We start with a nanobody of 115 residues, set against an ABM domain-containing protein from Pseudomonadota.

The target sequence: MILRIWRARSIGAGVERYGRHFQDRVVPDLRGRPGFLGATLSRRSVGDATELMVETRWASLDAIRAFAGEAAEAAVVEPEAREVLIDYDERVAHYEIVTEADAAPRAE

The starting design: QVQLVESGGGLVQAGGSLRLSCAASGFTVSKYPMAWYRQAPGKEREWVAAILITEDDPKYADSVKGRFTISRDNAKNTVYLQMNSLKPEDTAVYYCYVNIGKKYWGQGTQVTVSA

The predicted pose of the binder on its target:
Amino acid sequence: MILRIWRARSIGAGVERYGRHFQDRVVPDLRGRPGFLGATLSRRSVGDATELMVETRWASLDAIRAFAGEAAEAAVVEPEAREVLIDYDERVAHYEIVTEADAAPRAE
Amino acid sequence: QVQLVESGGGLVQAGGSLRLSCAASGFTVSKYPMAWYRQAPGKEREWVAAILITEDDPKYADSVKGRFTISRDNAKNTVYLQMNSLKPEDTAVYYCYVNIGKKYWGQGTQVTVSA
């Protein structure tokens, strides 16, 4: 499994607008893709700005290439996102997931 | 071709004021968030201020809040940074910045605040 990490920065209403974009465009698009396993949007404050982080989990690098193209490290940033972000990664980081643990074992 | 050109830097005594300008070409400033960054010698470039495409809701780094004001003149396709109550710690090269799918920086303008 591969963890794909993308970071961005916004301010004020831009933070909430990105959150809606993530829910309304990014997540639905990802759910239709073979090998997509899940996503998390996180944030932290940096002065009055907010750093955003999108973590997506994938079955393989091949699944990521089908989503992002042959240059798998290239970020996929929709035009709507560019209008509300003051900065964002053009290249993402990929990590192989070695170990993952939940607070309790899953039944299925 | 996208270009950002900063101007208005200079030498000023502590407590003084400067207004920086960022003239943009190749894109419309009203369509993208715009930001100012600065870099002091031997330090990493740091965010200073930003403004979104809608409404007057600019935001600032804690170190400049209450002293600096970012603004935009859409008719001139220009972004400004009004810097008041300047301190020696504000000494840096100031950069205008936009990300419109690629990152674009101006060449920077030097601000030097003497004690």

Residues are numbered sequentially along each chain, without an antibody scheme. Nothing here is measured at the bench: every structure and every effect on binding is a computed prediction.

The nanobody sits across the end of a target helix, R82 to V84, and the stretch that follows through the I86–Y88 strand. Its CDR1 residue P33 rests on E83 through I86. CDR2 covers the target's I11 and reaches R17, while framework W47 lies against the target's A49 and I86, with other framework residues meeting D48. CDR3 makes polar contacts with the target's D87 and Y88. Each round mutates the current lead, our best design so far, and is judged against it.

## Round 1: P33V

We begin in CDR1, putting valine in place of the proline that rests on the target's E83, V84, L85 and I86. The mutation is predicted to weaken binding sharply, and no reliable bound arrangement emerges. Both residues are small and nonpolar, so shape may be the issue: valine branches right beside the backbone.

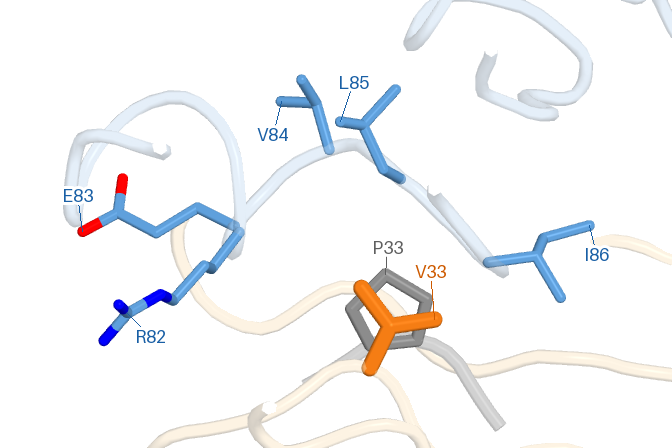
P33V beside target residues R82 to I86, with the old side chain gray, the new one orange and the target's residues blue. The close-ups each come from a single predicted structure, whose polar contacts are dashed; only those that persist from model to model count as bonds in the text.

## Round 2: T54A

The binder's T54, in CDR2, lies against the target's R17 and hydrogen-bonds to it. Trimming it to alanine is predicted to be harmless, with about the same standing as before. Alanine only grazes R17, which suggests the hydrogen bond contributes little. With no gain, we keep threonine.

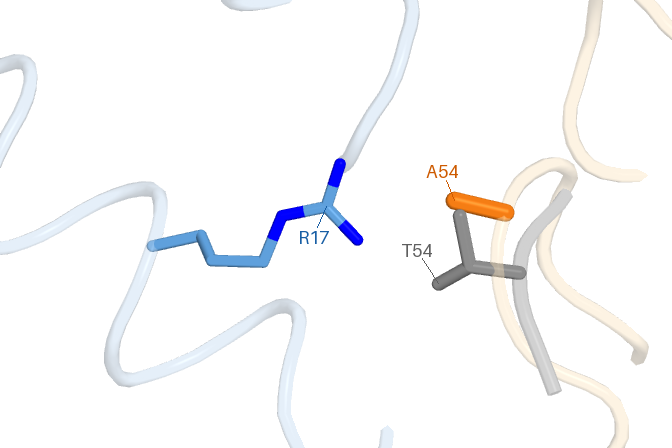
T54A and the target's R17.

## Round 3: K103Y

In CDR3, K103 forms a salt bridge with the target's D87 and touches E90. With tyrosine here, the design is far inferior by the score and cannot be placed with confidence. A flexible, positive side chain probably suits these acidic neighbors much better than a neutral ring.

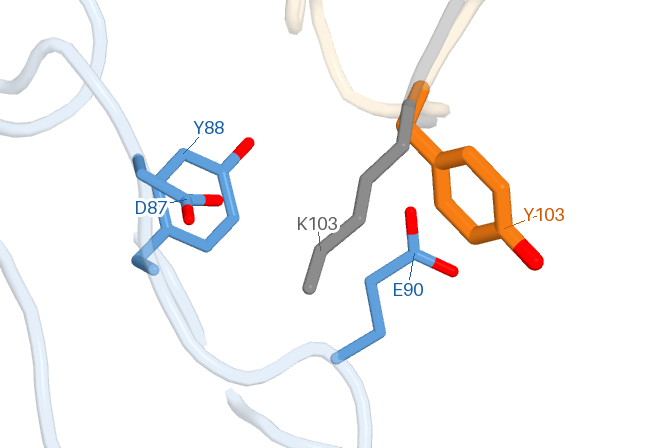
K103Y with target residues D87, Y88 and E90.

## Round 4: P33H

Now histidine replaces the binder's P33, over the target's E83 to I86. This is predicted to diminish binding greatly, leaving the docking uncertain. The ring may be too bulky for a position so near the target's main chain.

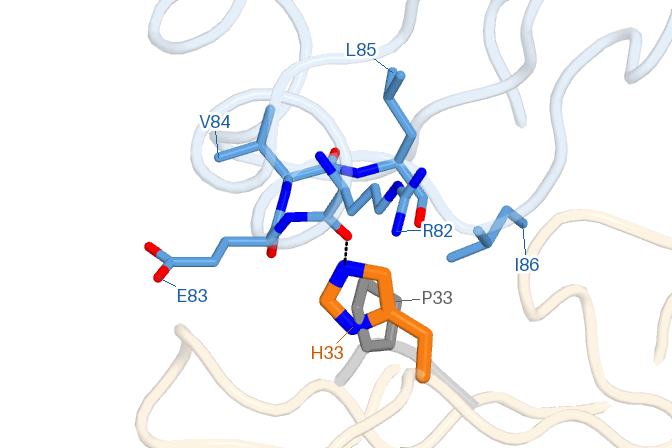
P33H next to target residues R82 to I86.

## Round 5: A50P and L52Y

Two CDR2 residues change together. A50 contacts the target's I11 and I86, and L52 also leans on I11. The pair is predicted to be very harmful, and yields no trustworthy complex. Proline could distort the binder's strand, or tyrosine could crowd I11; we cannot separate the two.

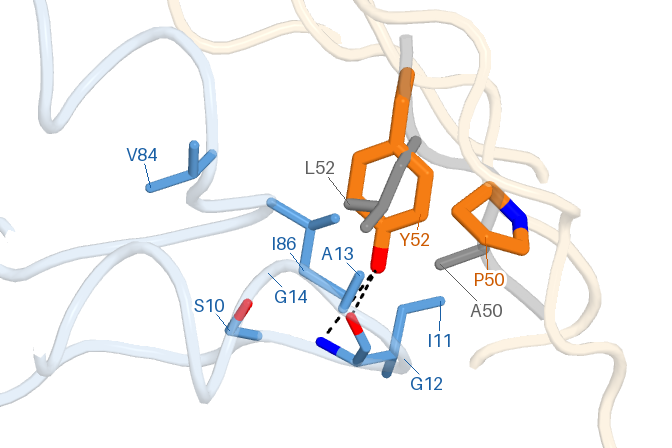
A50P and L52Y near the target's S10 to G14, V84 and I86.

## Round 6: G101T

The backbone of G101 in CDR3 hydrogen-bonds to the target's Y88, and here the position becomes threonine. Predicted binding weakens drastically, with no dependable placement. The loop may need glycine's flexibility, or its lack of a side chain, to approach Y88.

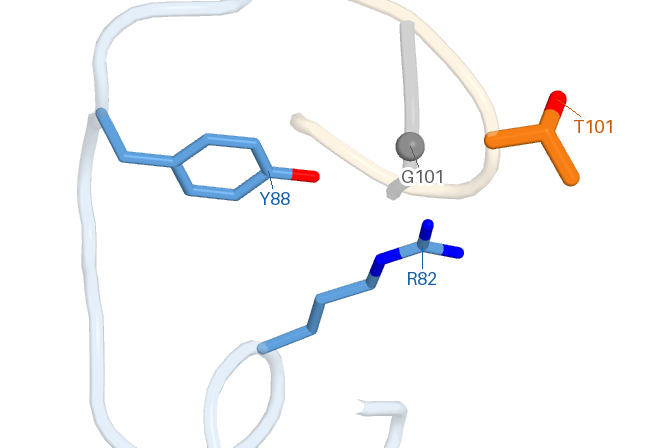
G101T with the target's R82 and Y88.

## Round 7: A50F

Phenylalanine replaces the binder's A50, whose methyl group meets the target's I11 and I86. By the score this is far inferior, and the binding geometry is unresolved. A hydrophobic ring suits isoleucines chemically, but there is probably no room for one here.

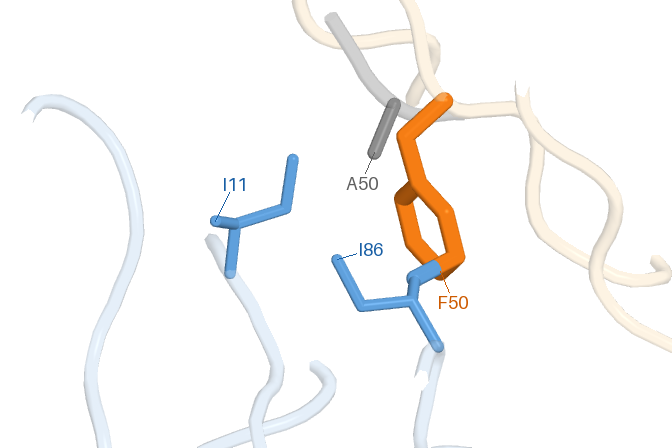
A50F and target residues I11 and I86.

## Round 8: N99L

N99 in CDR3 lies against the target's Y88, hydrogen-bonding to both its backbone and its side chain. Changing it to leucine is predicted to be strongly harmful, and no convincing complex forms. Leucine is similar in size but cannot make those bonds, so the amide likely matters.

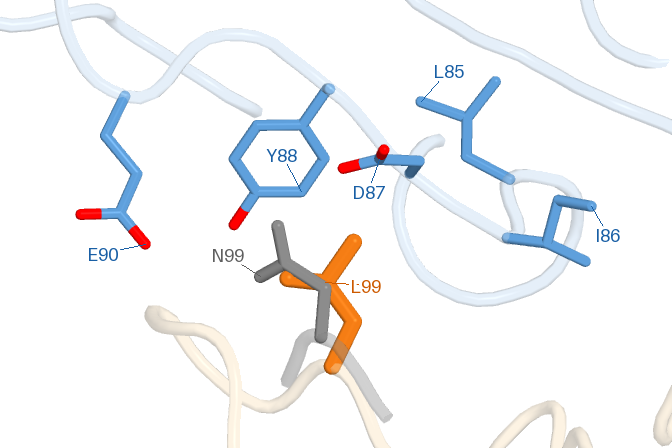
N99L beside the target's L85 to Y88 and E90.

## Round 9: L52H and Y97R

The binder's L52, on the target's I11, becomes histidine. Its Y97, which touches and hydrogen-bonds to the target's D87, becomes arginine. Together they are predicted to diminish binding severely, without a clear docking. Arginine beside aspartate looks attractive, but either it or the polar ring beside I11 could spoil the fit.

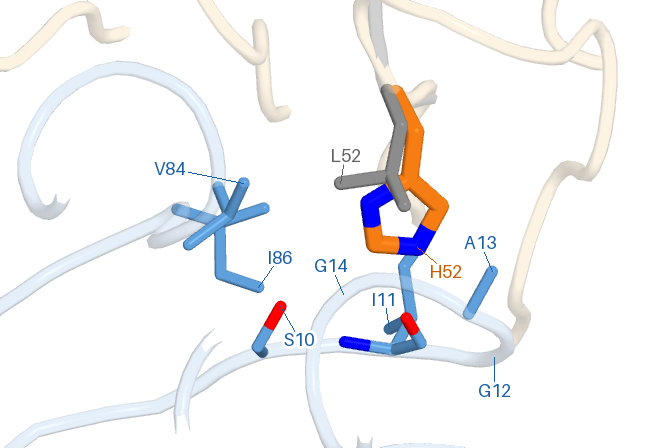
L52H laid onto the earlier design's pose, with target residues S10 to G14, V84 and I86.

## Round 10: P33T and N99S

Threonine replaces the binder's P33, on the target's E83 to I86, while serine replaces N99, the partner of the target's Y88. The result is much inferior by the score, and its position on the target is uncertain. Threonine branches as valine does, and serine may be too short to stand in for asparagine; either could be responsible.

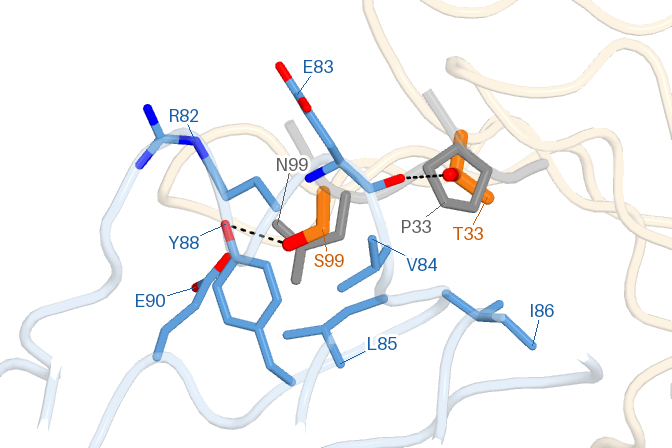
P33T and N99S with the target's R82 to I86, Y88 and E90.

## Round 11: L52W

This time the binder's L52, resting on the target's I11, changes alone, to tryptophan. We see a large predicted weakening of binding and no credible bound model. Every ring tried here has accompanied a loss, which suggests limited space, though only this round isolates the position.

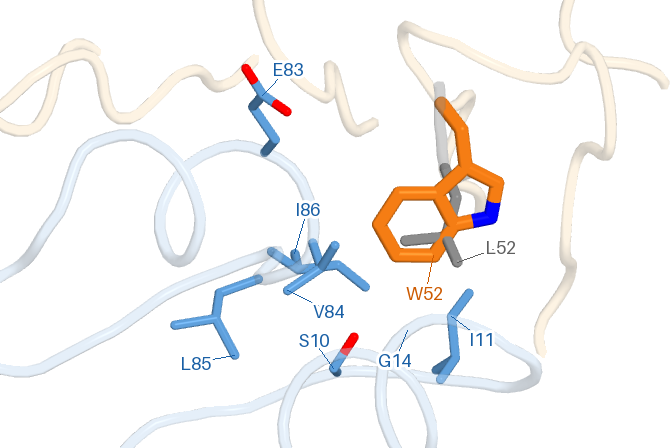
L52W among target residues S10, I11, G14 and E83 to I86.

## Round 12: Y97F

Phenylalanine removes just the hydroxyl from the binder's Y97, which lies against the target's D87 and hydrogen-bonds to it. The mutation is predicted to strengthen binding, and it becomes the current lead. The ring stays against D87 without the hydrogen bond. Perhaps that bond does not repay the cost of taking the hydroxyl out of water, or the smaller ring settles more easily.

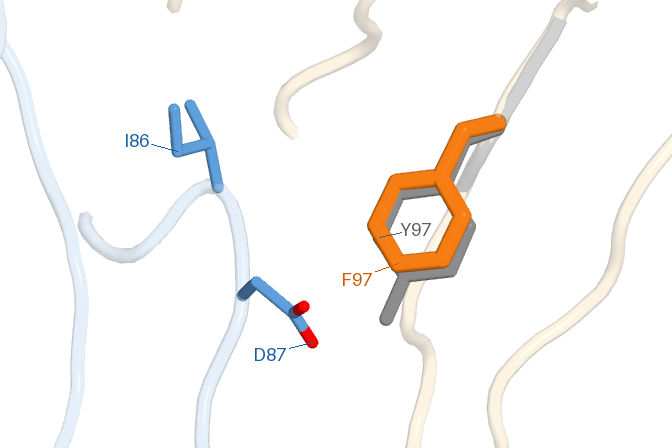
Y97F with the target's I86 and D87.

## Round 13: K59I and F97H

In the current lead, CDR2's K59 touches the target's I11 and F97 rests on D87. We try isoleucine and histidine, respectively. The combination is predicted to be very harmful.

Yet I59 contacts I11 and D48, and H97 hydrogen-bonds to D87 and the backbone of I86. Elsewhere, the binder's N99 loses a hydrogen bond to the target's E90, and K103 trades its salt bridge with E90 for a backbone hydrogen bond. That rearrangement may outweigh the new contacts, but neither mutation can be singled out.

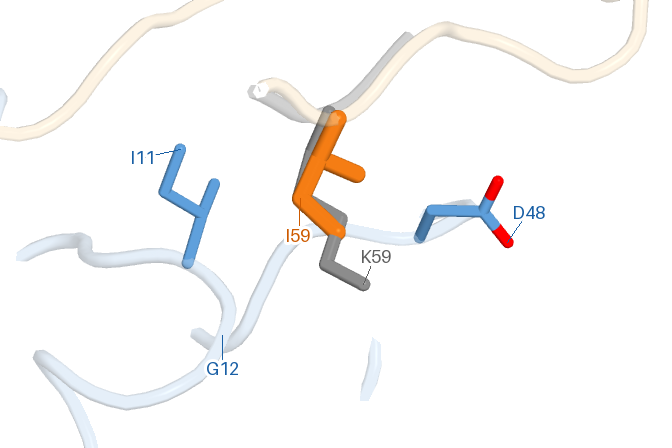
K59I with target residues I11, G12 and D48.

## Round 14: P33N and K59F

Asparagine replaces the binder's P33, on the target's E83 to I86, and phenylalanine replaces K59, on I11. This pair is predicted to boost binding, and both enter the current lead.

N33 hydrogen-bonds to the backbone of the target's R82, E83 and L85. Helix ends often expose carbonyl groups, which a slim amide can satisfy. F59 covers I11 and G12. The binder also gains contacts from W47 to I86 and T54 to E83, plus a salt bridge from E55 to R17. Either mutation, or both, could drive the gain.

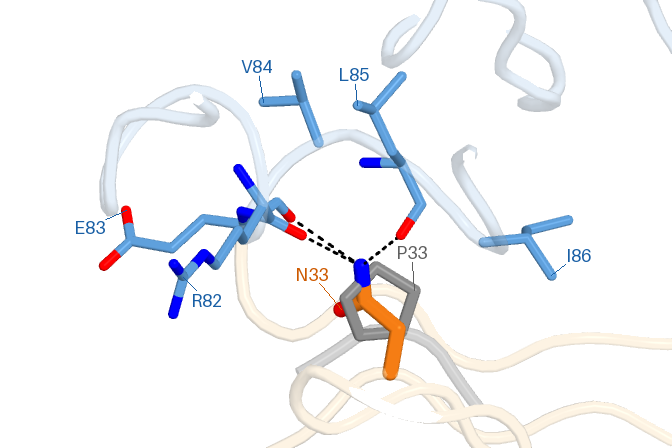
P33N alongside target residues R82 to I86.

## Round 15: I100F

I100 in CDR3 only brushes the target's Y88. With phenylalanine there, the design is inferior by the score, so isoleucine stays. The ring hardly reaches Y88 either, and the contacts do not explain the loss.

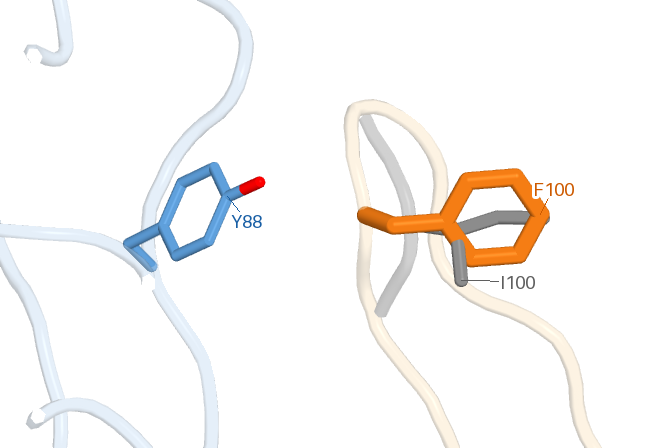
I100F and the target's Y88.

## Round 16: N33H

Histidine now replaces the binder's N33, which bonds to the target's backbone at R82, E83 and L85. Binding is predicted to diminish steeply, and no reliable docking remains. Histidine can donate hydrogen bonds too, but its ring probably cannot fit where the amide does.

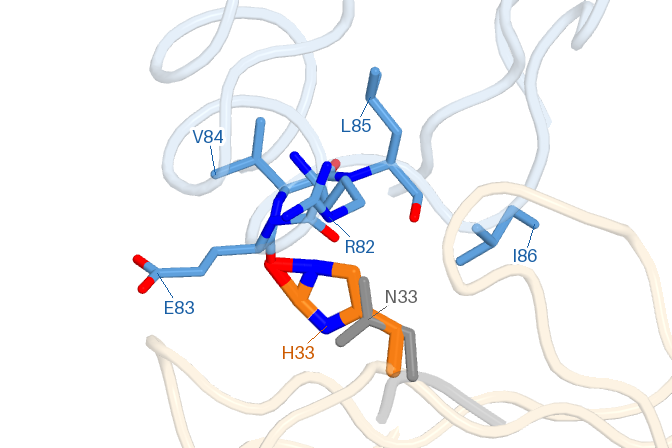
N33H facing target residues R82 to I86.

## Round 17: I53A and F97Y

I53 in CDR2, which leans on the target's E83, shrinks to alanine. F97, now against I86 and D87, returns to tyrosine. The two are predicted to weaken binding greatly, leaving the complex ill-defined. The restored hydroxyl may undo an earlier gain, and alanine may leave a gap, but their shares are unknown.

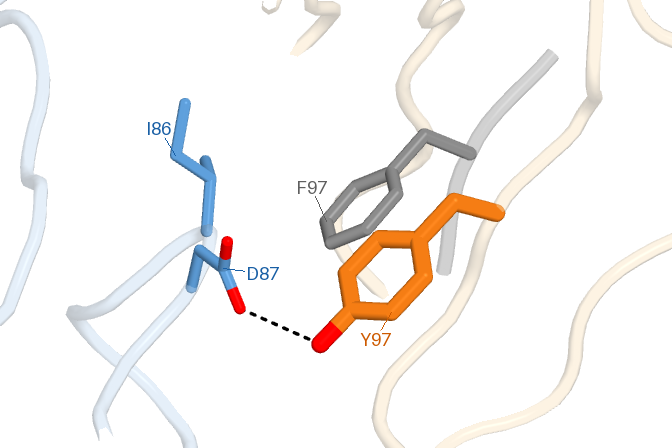
F97Y with the target's I86 and D87.

## Round 18: I53A

Here the binder's I53, against the target's E83, becomes alanine with nothing else changed. The design is far inferior by the score, with no secure placement, so this mutation is enough to cause a large loss. Isoleucine probably supports the contact with the helix, the shape of CDR2, or both.

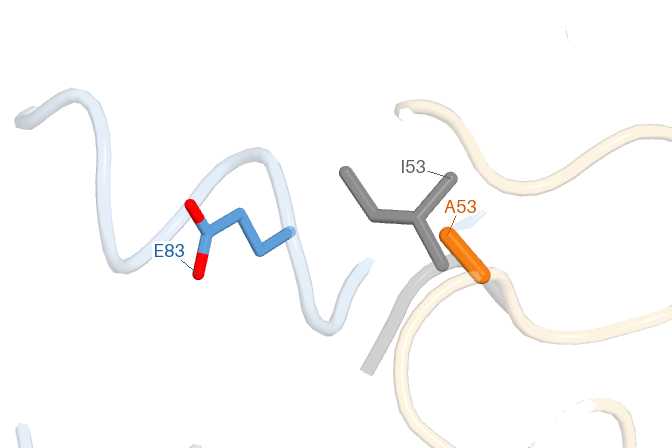
I53A and the target's E83.

## Round 19: F59N

The binder's F59, covering the target's I11 and G12, becomes asparagine. This is predicted to be helpful, and gives us a new current lead. N59 keeps the I11 contact, the binder's A50 gains one with I11, and K103 loses some packing on E90. A smaller residue may let CDR2 settle around I11, though the contacts offer only a partial explanation.

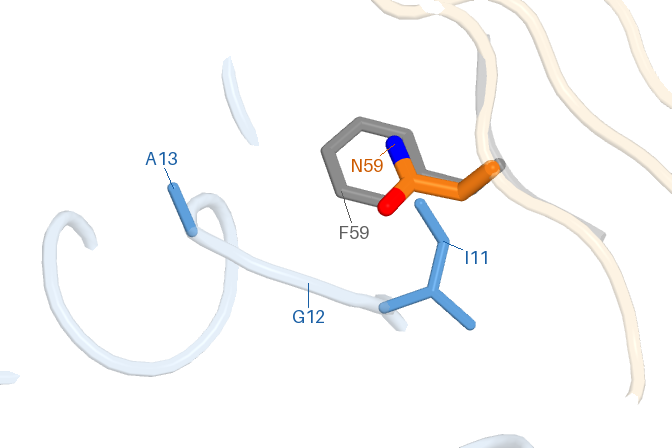
F59N near target residues I11, G12 and A13.

## What the target asks for

The best design overall carries P33N, K59N and Y97F relative to the start. It is far superior by the score, and its interface is modelled with confidence.

Its sequence: QVQLVESGGGLVQAGGSLRLSCAASGFTVSKYNMAWYRQAPGKEREWVAAILITEDDPNYADSVKGRFTISRDNAKNTVYLQMNSLKPEDTAVYYCFVNIGKKYWGQGTQVTVSA

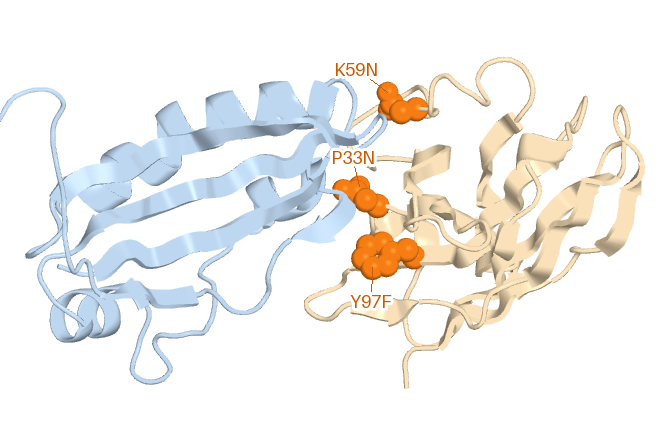
The whole final complex, with the target pale blue, the binder pale orange and the side chains that differ from the start as orange spheres.

The predictions favor a close hydrophobic fit around the target's I11 and I86, supplied by the binder's W47, a small A50 and an aliphatic L52, with asparagine preferred over phenylalanine at neighboring position 59. At the helix end, they favor I53 against E83 and a slim hydrogen-bond donor, N33, facing the backbone, although P33N is never tested alone. The binder's E55 pairs with the target's R17, while T54 appears dispensable in the starting design.

Along the target's D87, Y88 and E90, the predictions favor a plain aromatic ring at binder position 97, an amide at 99, glycine at 101 and a positive charge at 103. They argue against rings at 33, 50, 52 and 100, valine at 33, trimming I53, and giving up the polar chemistry of N99 or K103. Above all, they favor side chains that fit the available space, since an extra hydrogen bond or a larger hydrophobic group does not by itself improve predicted binding.